# A helical minibinder against TabA

The starting design is a 70-residue minibinder that sits against toxin-antitoxin biofilm protein TabA, from Spirochaetota, mainly through its first and fourth helices.

Target sequence: MIIDKLSDLHRYAPALPALKTVCTILESGVLKNQSFGSYKTDNPAVRYNLFTYHTEKTESDIYEIHRKEVDVQILLSGFERMDIASKDGLETVQEYDPAKEAMFLKGRRQVSYHADTTTFALFFPGEPHAPNLVDGKPAEVVKVVFKILVS

Starting design: SKDDMEIGLELLRDADLNTLEEVEEFVRETFTPLGLDDLMEELVEIVRQSKDPNDALRKMHRHIVRKIQQ

Modelled complex:
Amino acid sequence: MIIDKLSDLHRYAPALPALKTVCTILESGVLKNQSFGSYKTDNPAVRYNLFTYHTEKTESDIYEIHRKEVDVQILLSGFERMDIASKDGLETVQEYDPAKEAMFLKGRRQVSYHADTTTFALFFPGEPHAPNLVDGKPAEVVKVVFKILVS
Amino acid sequence: SKDDMEIGLELLRDADLNTLEEVEEFVRETFTPLGLDDLMEELVEIVRQSKDPNDALRKMHRHIVRKIQQ
Repeated sequence: MIIDKLSDLHRYAPALPALKTVCTILESGVLKNQSFGSYKTDNPAVRYNLFTYHTEKTESDIYEIHRKEVDVQILLSGFERMDIASKDGLETVQEYDPAKEAMFLKGRRQVSYHADTTTFALFFPGEPHAPNLVDGKPAEVVKVVFKILVS
Repeated sequence: SKDDMEIGLELLRDADLNTLEEVEEFVRETFTPLGLDDLMEELVEIVRQSKDPNDALRKMHRHIVRKIQQ
């Protein structure tokens, strides 16, 4: 898991070269005028979802894991809370479904990340996360999630 | 259960769905195996009255969260 300044995302590209594609898309400004939806990129390993929602859920004990993809979660507008936990401290409540690229676990958080437009969160395969939570008060969020295939 | 509704909600957020037909199919395939048939029928009705996939997803997310918090 990496949480850092969005302006420093490029520093991780040596470890994950697909982040060059992510940084190029962010710097191009294309996301400002793009309709909500799911998109492929020039890099066949990189796709992204651009969407909006109103935060309403104040708490969750359900965590999601991916197995094949890295999530890079970036807020373009608004703010939210993401709860984070170690897999070892969680109980499986739905086994991995390859058709949905997801496994679900239940338990208590270890860390809360207060997300805004100045930071990003990167979740490697096997890392539990519970995003889209209210952070103090409800907010309208515009989010891009880059999905990077690594296996 | 509330856990099953939370799982369905997160699967909706992750899905790569570009048409209302894809959204309706995903709802049926996801919520029936979770044992949420009544909720599934409610969500399908929301999809059929929605203008595009993003509109459907926003309305469904709000509907599910309200049920979770009852």

Binder helix 1 lies across target Ile62 and Phe104, forming salt bridges to target Lys57, Lys106 and Lys147. The following loop meets target Ser38, while helix 4 reaches target Phe36, Glu56, Lys57 and Glu140.

All structures and outcomes here are computed predictions, with nothing measured in an assay. Each round makes one substitution in the binder and compares it with the reference, the best design so far.

## Helix 1 and the adjoining loop

Round 1. Binder Ile7 rests against target Gln94 and Phe104. What does shortening it with p.Ile7Val do?

Result: Predicted binding is essentially unchanged, and the starting design remains the reference. Valine keeps the contact with target Phe104 but loses Gln94, suggesting that the latter contributes little.

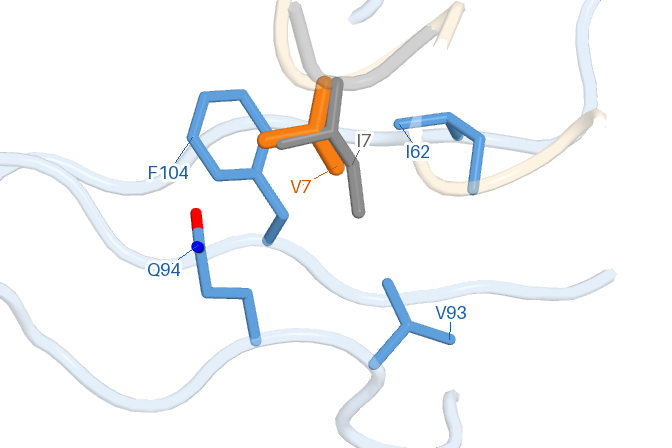
The p.Ile7Val site, with the old side chain gray, the new one orange, and target Ile62, Val93, Gln94 and Phe104 blue. Only one of the repeated predictions is pictured each time, with dashes for its possible hydrogen bonds; the text follows the consensus of the predictions, so the two can differ.

Round 2. Binder Asp14 forms a salt bridge with target Lys147 but lies near the like-charged target Glu64. How does p.Asp14Ile fare?

Result: The variant is a far poorer predicted binder and cannot be placed reliably on the target. A branched hydrocarbon probably suits this charged patch badly, since it cannot pair with the lysine.

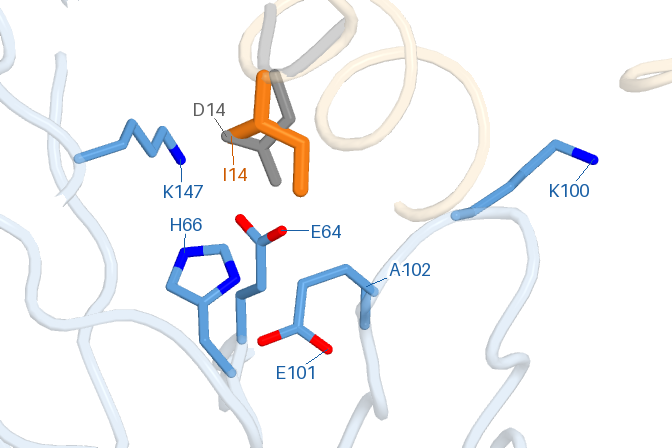
The p.Asp14Ile variant laid onto the earlier pose, near target Glu64, His66 and Lys147.

Round 3. In the binder's loop, Asn18 hydrogen-bonds to the backbone of target Ser38. What follows from p.Asn18Phe?

Result: The predicted effect is strongly negative, with no dependable binding arrangement. Phenylalanine's side chain cannot make that hydrogen bond, and its bulk may also displace the loop.

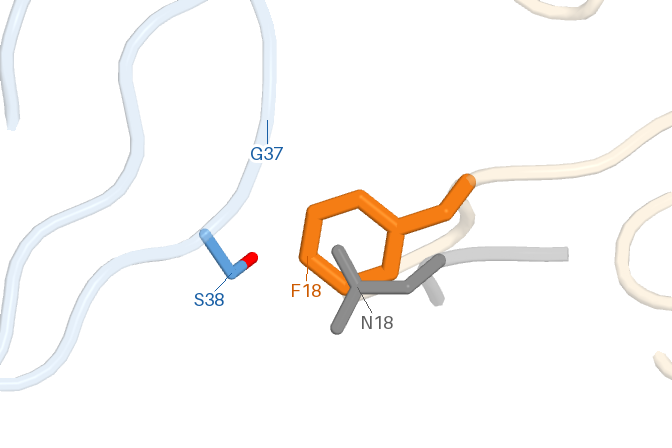
The p.Asn18Phe site beside target Gly37 and Ser38.

Round 4. Binder Asp14 pairs with target Lys147. Does lengthening the acid through p.Asp14Glu matter?

Result: The predicted effect is neutral, so aspartate stays. Glutamate preserves the salt bridge while touching target Glu64 and approaching target Asp71. Taken with round 2, this suggests that charge matters more here than length.

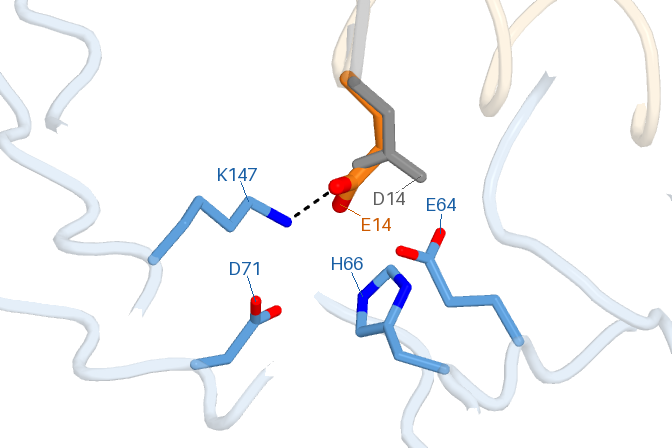
The p.Asp14Glu site among target Glu64, His66, Asp71 and Lys147.

Round 5. Binder Leu11 nestles against target Lys100 and Phe104. What happens with p.Leu11Lys?

Result: A much poorer predicted binder emerges, with no trustworthy placement. The likely cause is the loss of nonpolar packing, together with a new positive charge beside a target lysine.

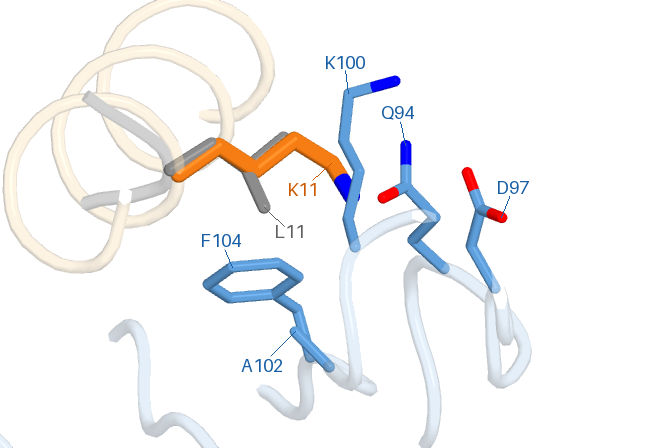
The p.Leu11Lys variant laid onto the earlier pose, near target Asp97, Lys100 and Phe104.

Round 6. Binder Leu9 only grazes target Lys57. What is the effect of p.Leu9Glu?

Result: The variant is a comparable predicted binder and is not kept. The new glutamate forms a salt bridge with target Lys57, and binder Arg13 gains contact with target Tyr53. However, binder Glu6 loses its own bridge to that lysine, so one ion pair may simply replace another.

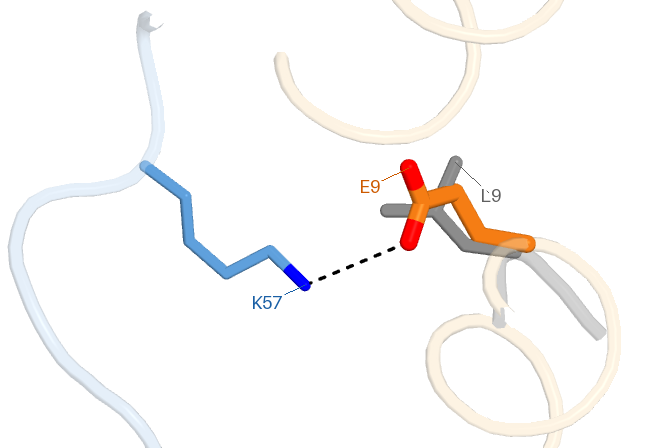
The p.Leu9Glu site beside target Lys57.

Round 7. Binder Glu10 pairs with target Lys57, touches target Phe104 and sits close to target Glu64. How does p.Glu10Ala compare?

Result: This is a better predicted binder and becomes the reference. Alanine still touches target Phe104, and binder His61 gains contact with target Tyr53. Relief of repulsion from target Glu64 plausibly outweighs the lost salt bridge.

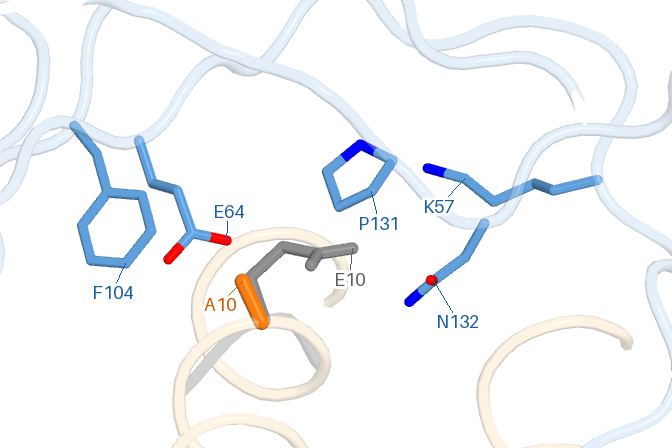
The p.Glu10Ala site with target Lys57, Glu64 and Phe104.

## The tip of helix 4

Round 8. Binder Gln69 brushes the target loop at Glu56, Lys57 and Thr58. What does p.Gln69Arg bring?

Result: The predicted effect is negative. Arginine retains only a glancing contact with target Glu56. Such light contacts do not readily explain the decline.

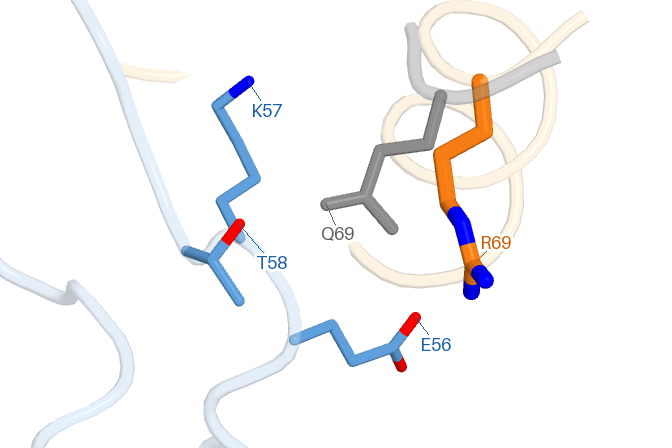
The p.Gln69Arg site beside target Glu56, Lys57 and Thr58.

Round 9. With binder Gln69 still skimming that loop, how does p.Gln69His perform?

Result: Histidine gives a poorer predicted binder, so glutamine stays. The ring leans on target Lys57, the salt bridge to target Glu56 passes from binder Arg66 to Arg62, and binder Asp14 approaches target Asp71. Both rounds may reflect a preference for a flexible, neutral amide at this position.

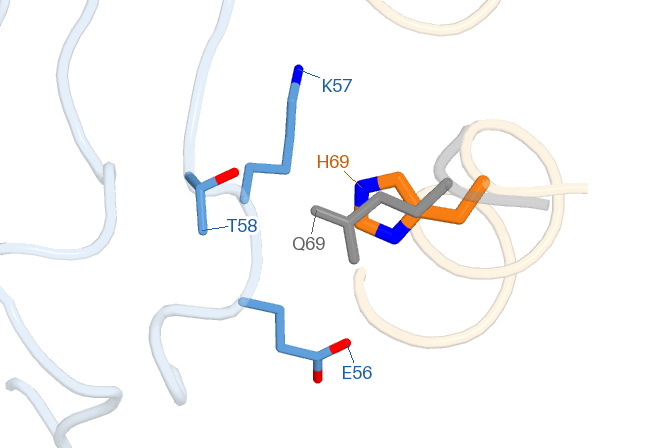
The p.Gln69His site beside target Glu56, Lys57 and Thr58.

## Along the face of helix 1

Round 10. Binder Ala10 touches target Phe104. What comes of enlarging it with p.Ala10Leu?

Result: Predicted binding holds about level, and alanine is retained. Leucine reaches target Pro131 as well as Phe104, but binder His61 loses contact with target Tyr53, and binder Asp14 nears the like-charged target Asp71. These changes may cancel.

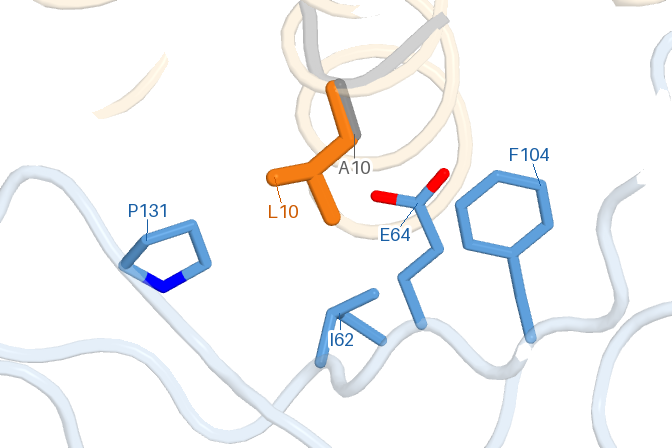
The p.Ala10Leu site with target Ile62, Glu64, Phe104 and Pro131.

Round 11. Binder Asp4 has no consistent contact with the target. Does reversing its charge through p.Asp4Lys change anything?

Result: The predicted effect is positive, and the substitution joins p.Glu10Ala in the reference. Lysine merely skims target Val93 and Gln94, too little to explain the gain. It may ease repulsion within the binder's acidic first helix.

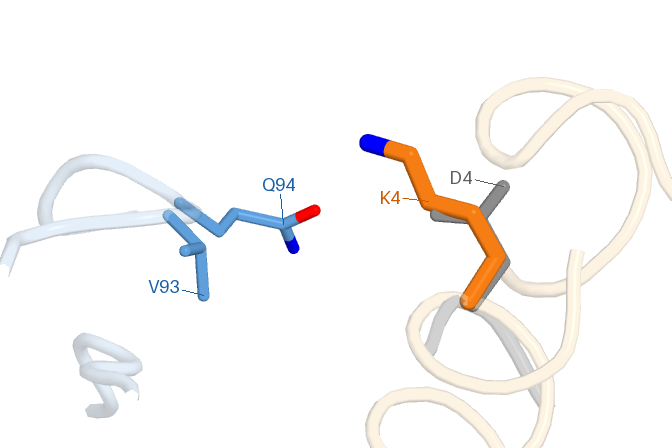
The p.Asp4Lys site near target Val93 and Gln94.

Round 12. Binder Ala10 still lies against target Phe104. What does p.Ala10Ile do?

Result: Isoleucine makes a far poorer predicted binder. It contacts target Ile62, Glu64 and Phe104, but binder Asp14 loses its bridge to target Lys147, and binder Arg58 lets go of target Thr52. Since leucine is tolerated, branching close to the backbone is a likelier problem than size.

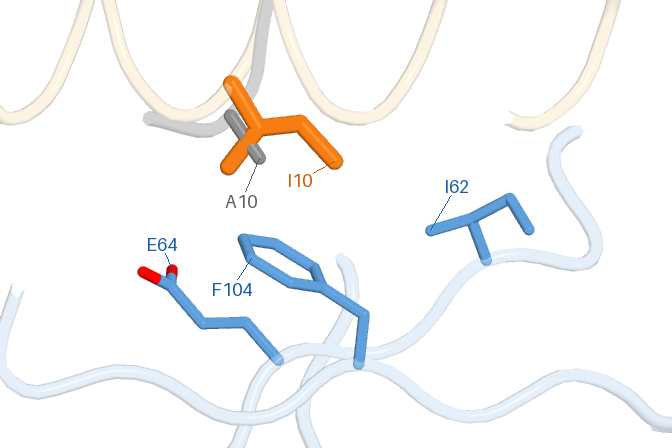
The p.Ala10Ile site with target Ile62, Glu64 and Phe104.

Round 13. At the same contact between binder Ala10 and target Phe104, how does p.Ala10Pro fare?

Result: There is a large negative predicted effect, and the binder's position becomes uncertain. Proline lacks a backbone amide hydrogen and probably distorts the helix that carries much of the interface.

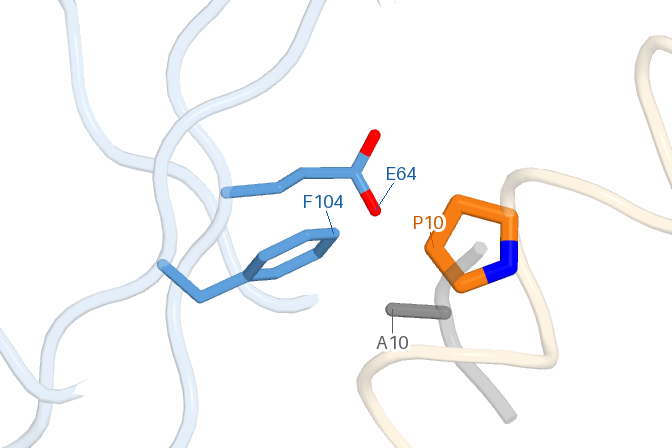
The p.Ala10Pro site near target Glu64 and Phe104.

Round 14. Binder Glu6 pairs with target Lys57, hydrogen-bonds to target Ser60 and touches target Ile62, with target Asp61 nearby. What follows from p.Glu6Met?

Result: The variant is a poorer predicted binder. Methionine lies against target Thr58, Ser60 and Ile62 but makes neither polar interaction. Helix 4 gains a hydrogen bond through Gln69 while losing contacts through Arg58, Val65 and Arg66. Nonpolar packing seems an inadequate replacement for the carboxylate's bonds.

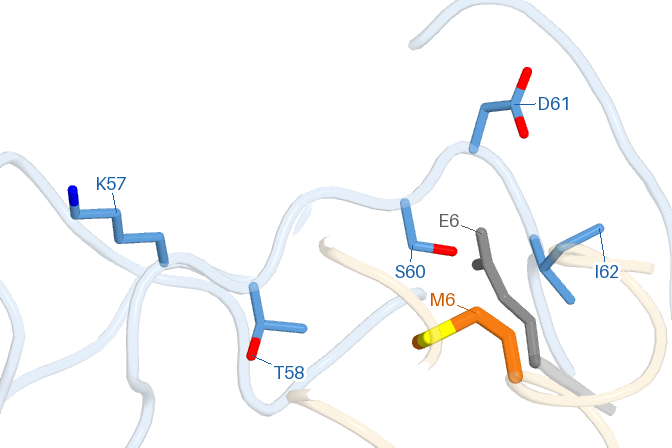
The p.Glu6Met site with target Lys57, Thr58, Ser60 and Ile62.

Round 15. Binder Asp3 forms a salt bridge with target Lys106, touches target Ile62 and neighbors target Asp61. How does p.Asp3Phe compare?

Result: The predicted effect is sharply negative. The ring contacts all three target residues, but the salt bridge is gone. Contacts also shift elsewhere, with binder Thr30 reaching target Lys100 and binder His61 leaving target Tyr53. The lost ion pair probably matters more than the added packing.

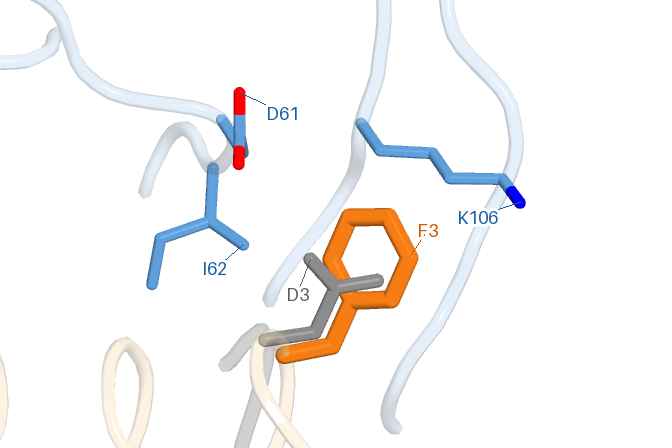
The p.Asp3Phe site with target Asp61, Ile62 and Lys106.

Round 16. Binder Arg13 lies against target Phe51, Pro131 and Asn132, hydrogen-bonds to that asparagine and pairs with target Glu64. What happens with p.Arg13Met?

Result: This is a far better predicted binder and becomes the reference. Methionine settles against target Tyr53, binder Leu9 meets target Lys57, and the backbone of binder Leu17 hydrogen-bonds to target Ser38. Binder Asp3 and Glu6 no longer crowd target Asp61, although binder Asp14 nears target Asp71 and binder Arg58 loses its hydrogen bond to target Thr52. A smaller, nonpolar side chain may let the whole helix seat more comfortably.

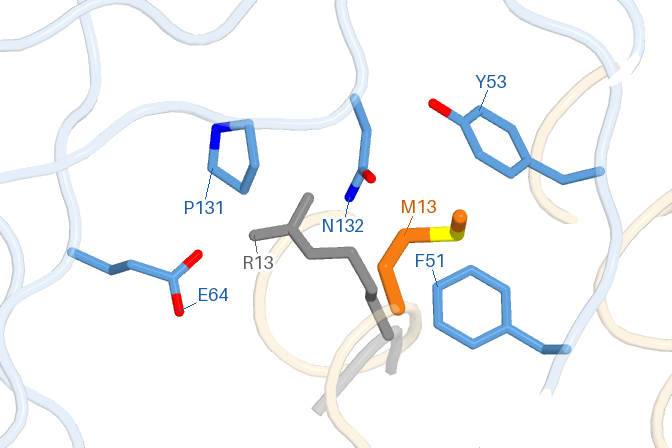
The p.Arg13Met site with target Phe51, Tyr53, Glu64, Pro131 and Asn132.

## The whole interface

The best design overall carries p.Asp4Lys, p.Glu10Ala and p.Arg13Met. It is a far better predicted binder than the start, with a confidently modelled interface.

Final design: SKDKMEIGLALLMDADLNTLEEVEEFVRETFTPLGLDDLMEELVEIVRQSKDPNDALRKMHRHIVRKIQQ

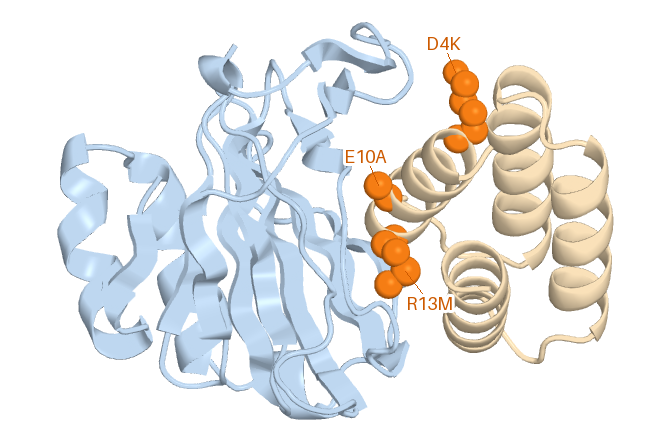
The final complex, with the target pale blue, the binder pale orange and side chains that differ from the start as orange spheres.

Along the middle of helix 1, the predictions favor a nonpolar face. Isoleucine or valine at binder position 7, alanine or leucine at 10, and leucine at 11 cover target Phe104, while methionine at 13 meets target Tyr53.

Around that face, they favor specific polar partners: binder Asp3 for target Lys106, binder Glu6 for target Lys57 and Ser60, either acid at binder position 14 for target Lys147, and binder Asn18 for the backbone of target Ser38. Lysine is preferred to aspartate at binder position 4, while position 9 accepts leucine or glutamate.

On helix 4, glutamine is favored at position 69, where it hydrogen-bonds to target Glu56 and Thr58 in the final model. Binder Asn54, Leu57, Arg58, His61 and Val65 line the target stretch from Phe51 to Lys57, though no round tests them directly.

The predictions disfavor replacing the polar partners with hydrophobic residues. They also weigh against lysine at binder position 11, arginine or histidine at 69, and glutamate, isoleucine or proline at 10. A salt bridge is best judged in its surroundings, since predicted binding improves when those at binder positions 10 and 13 are given up.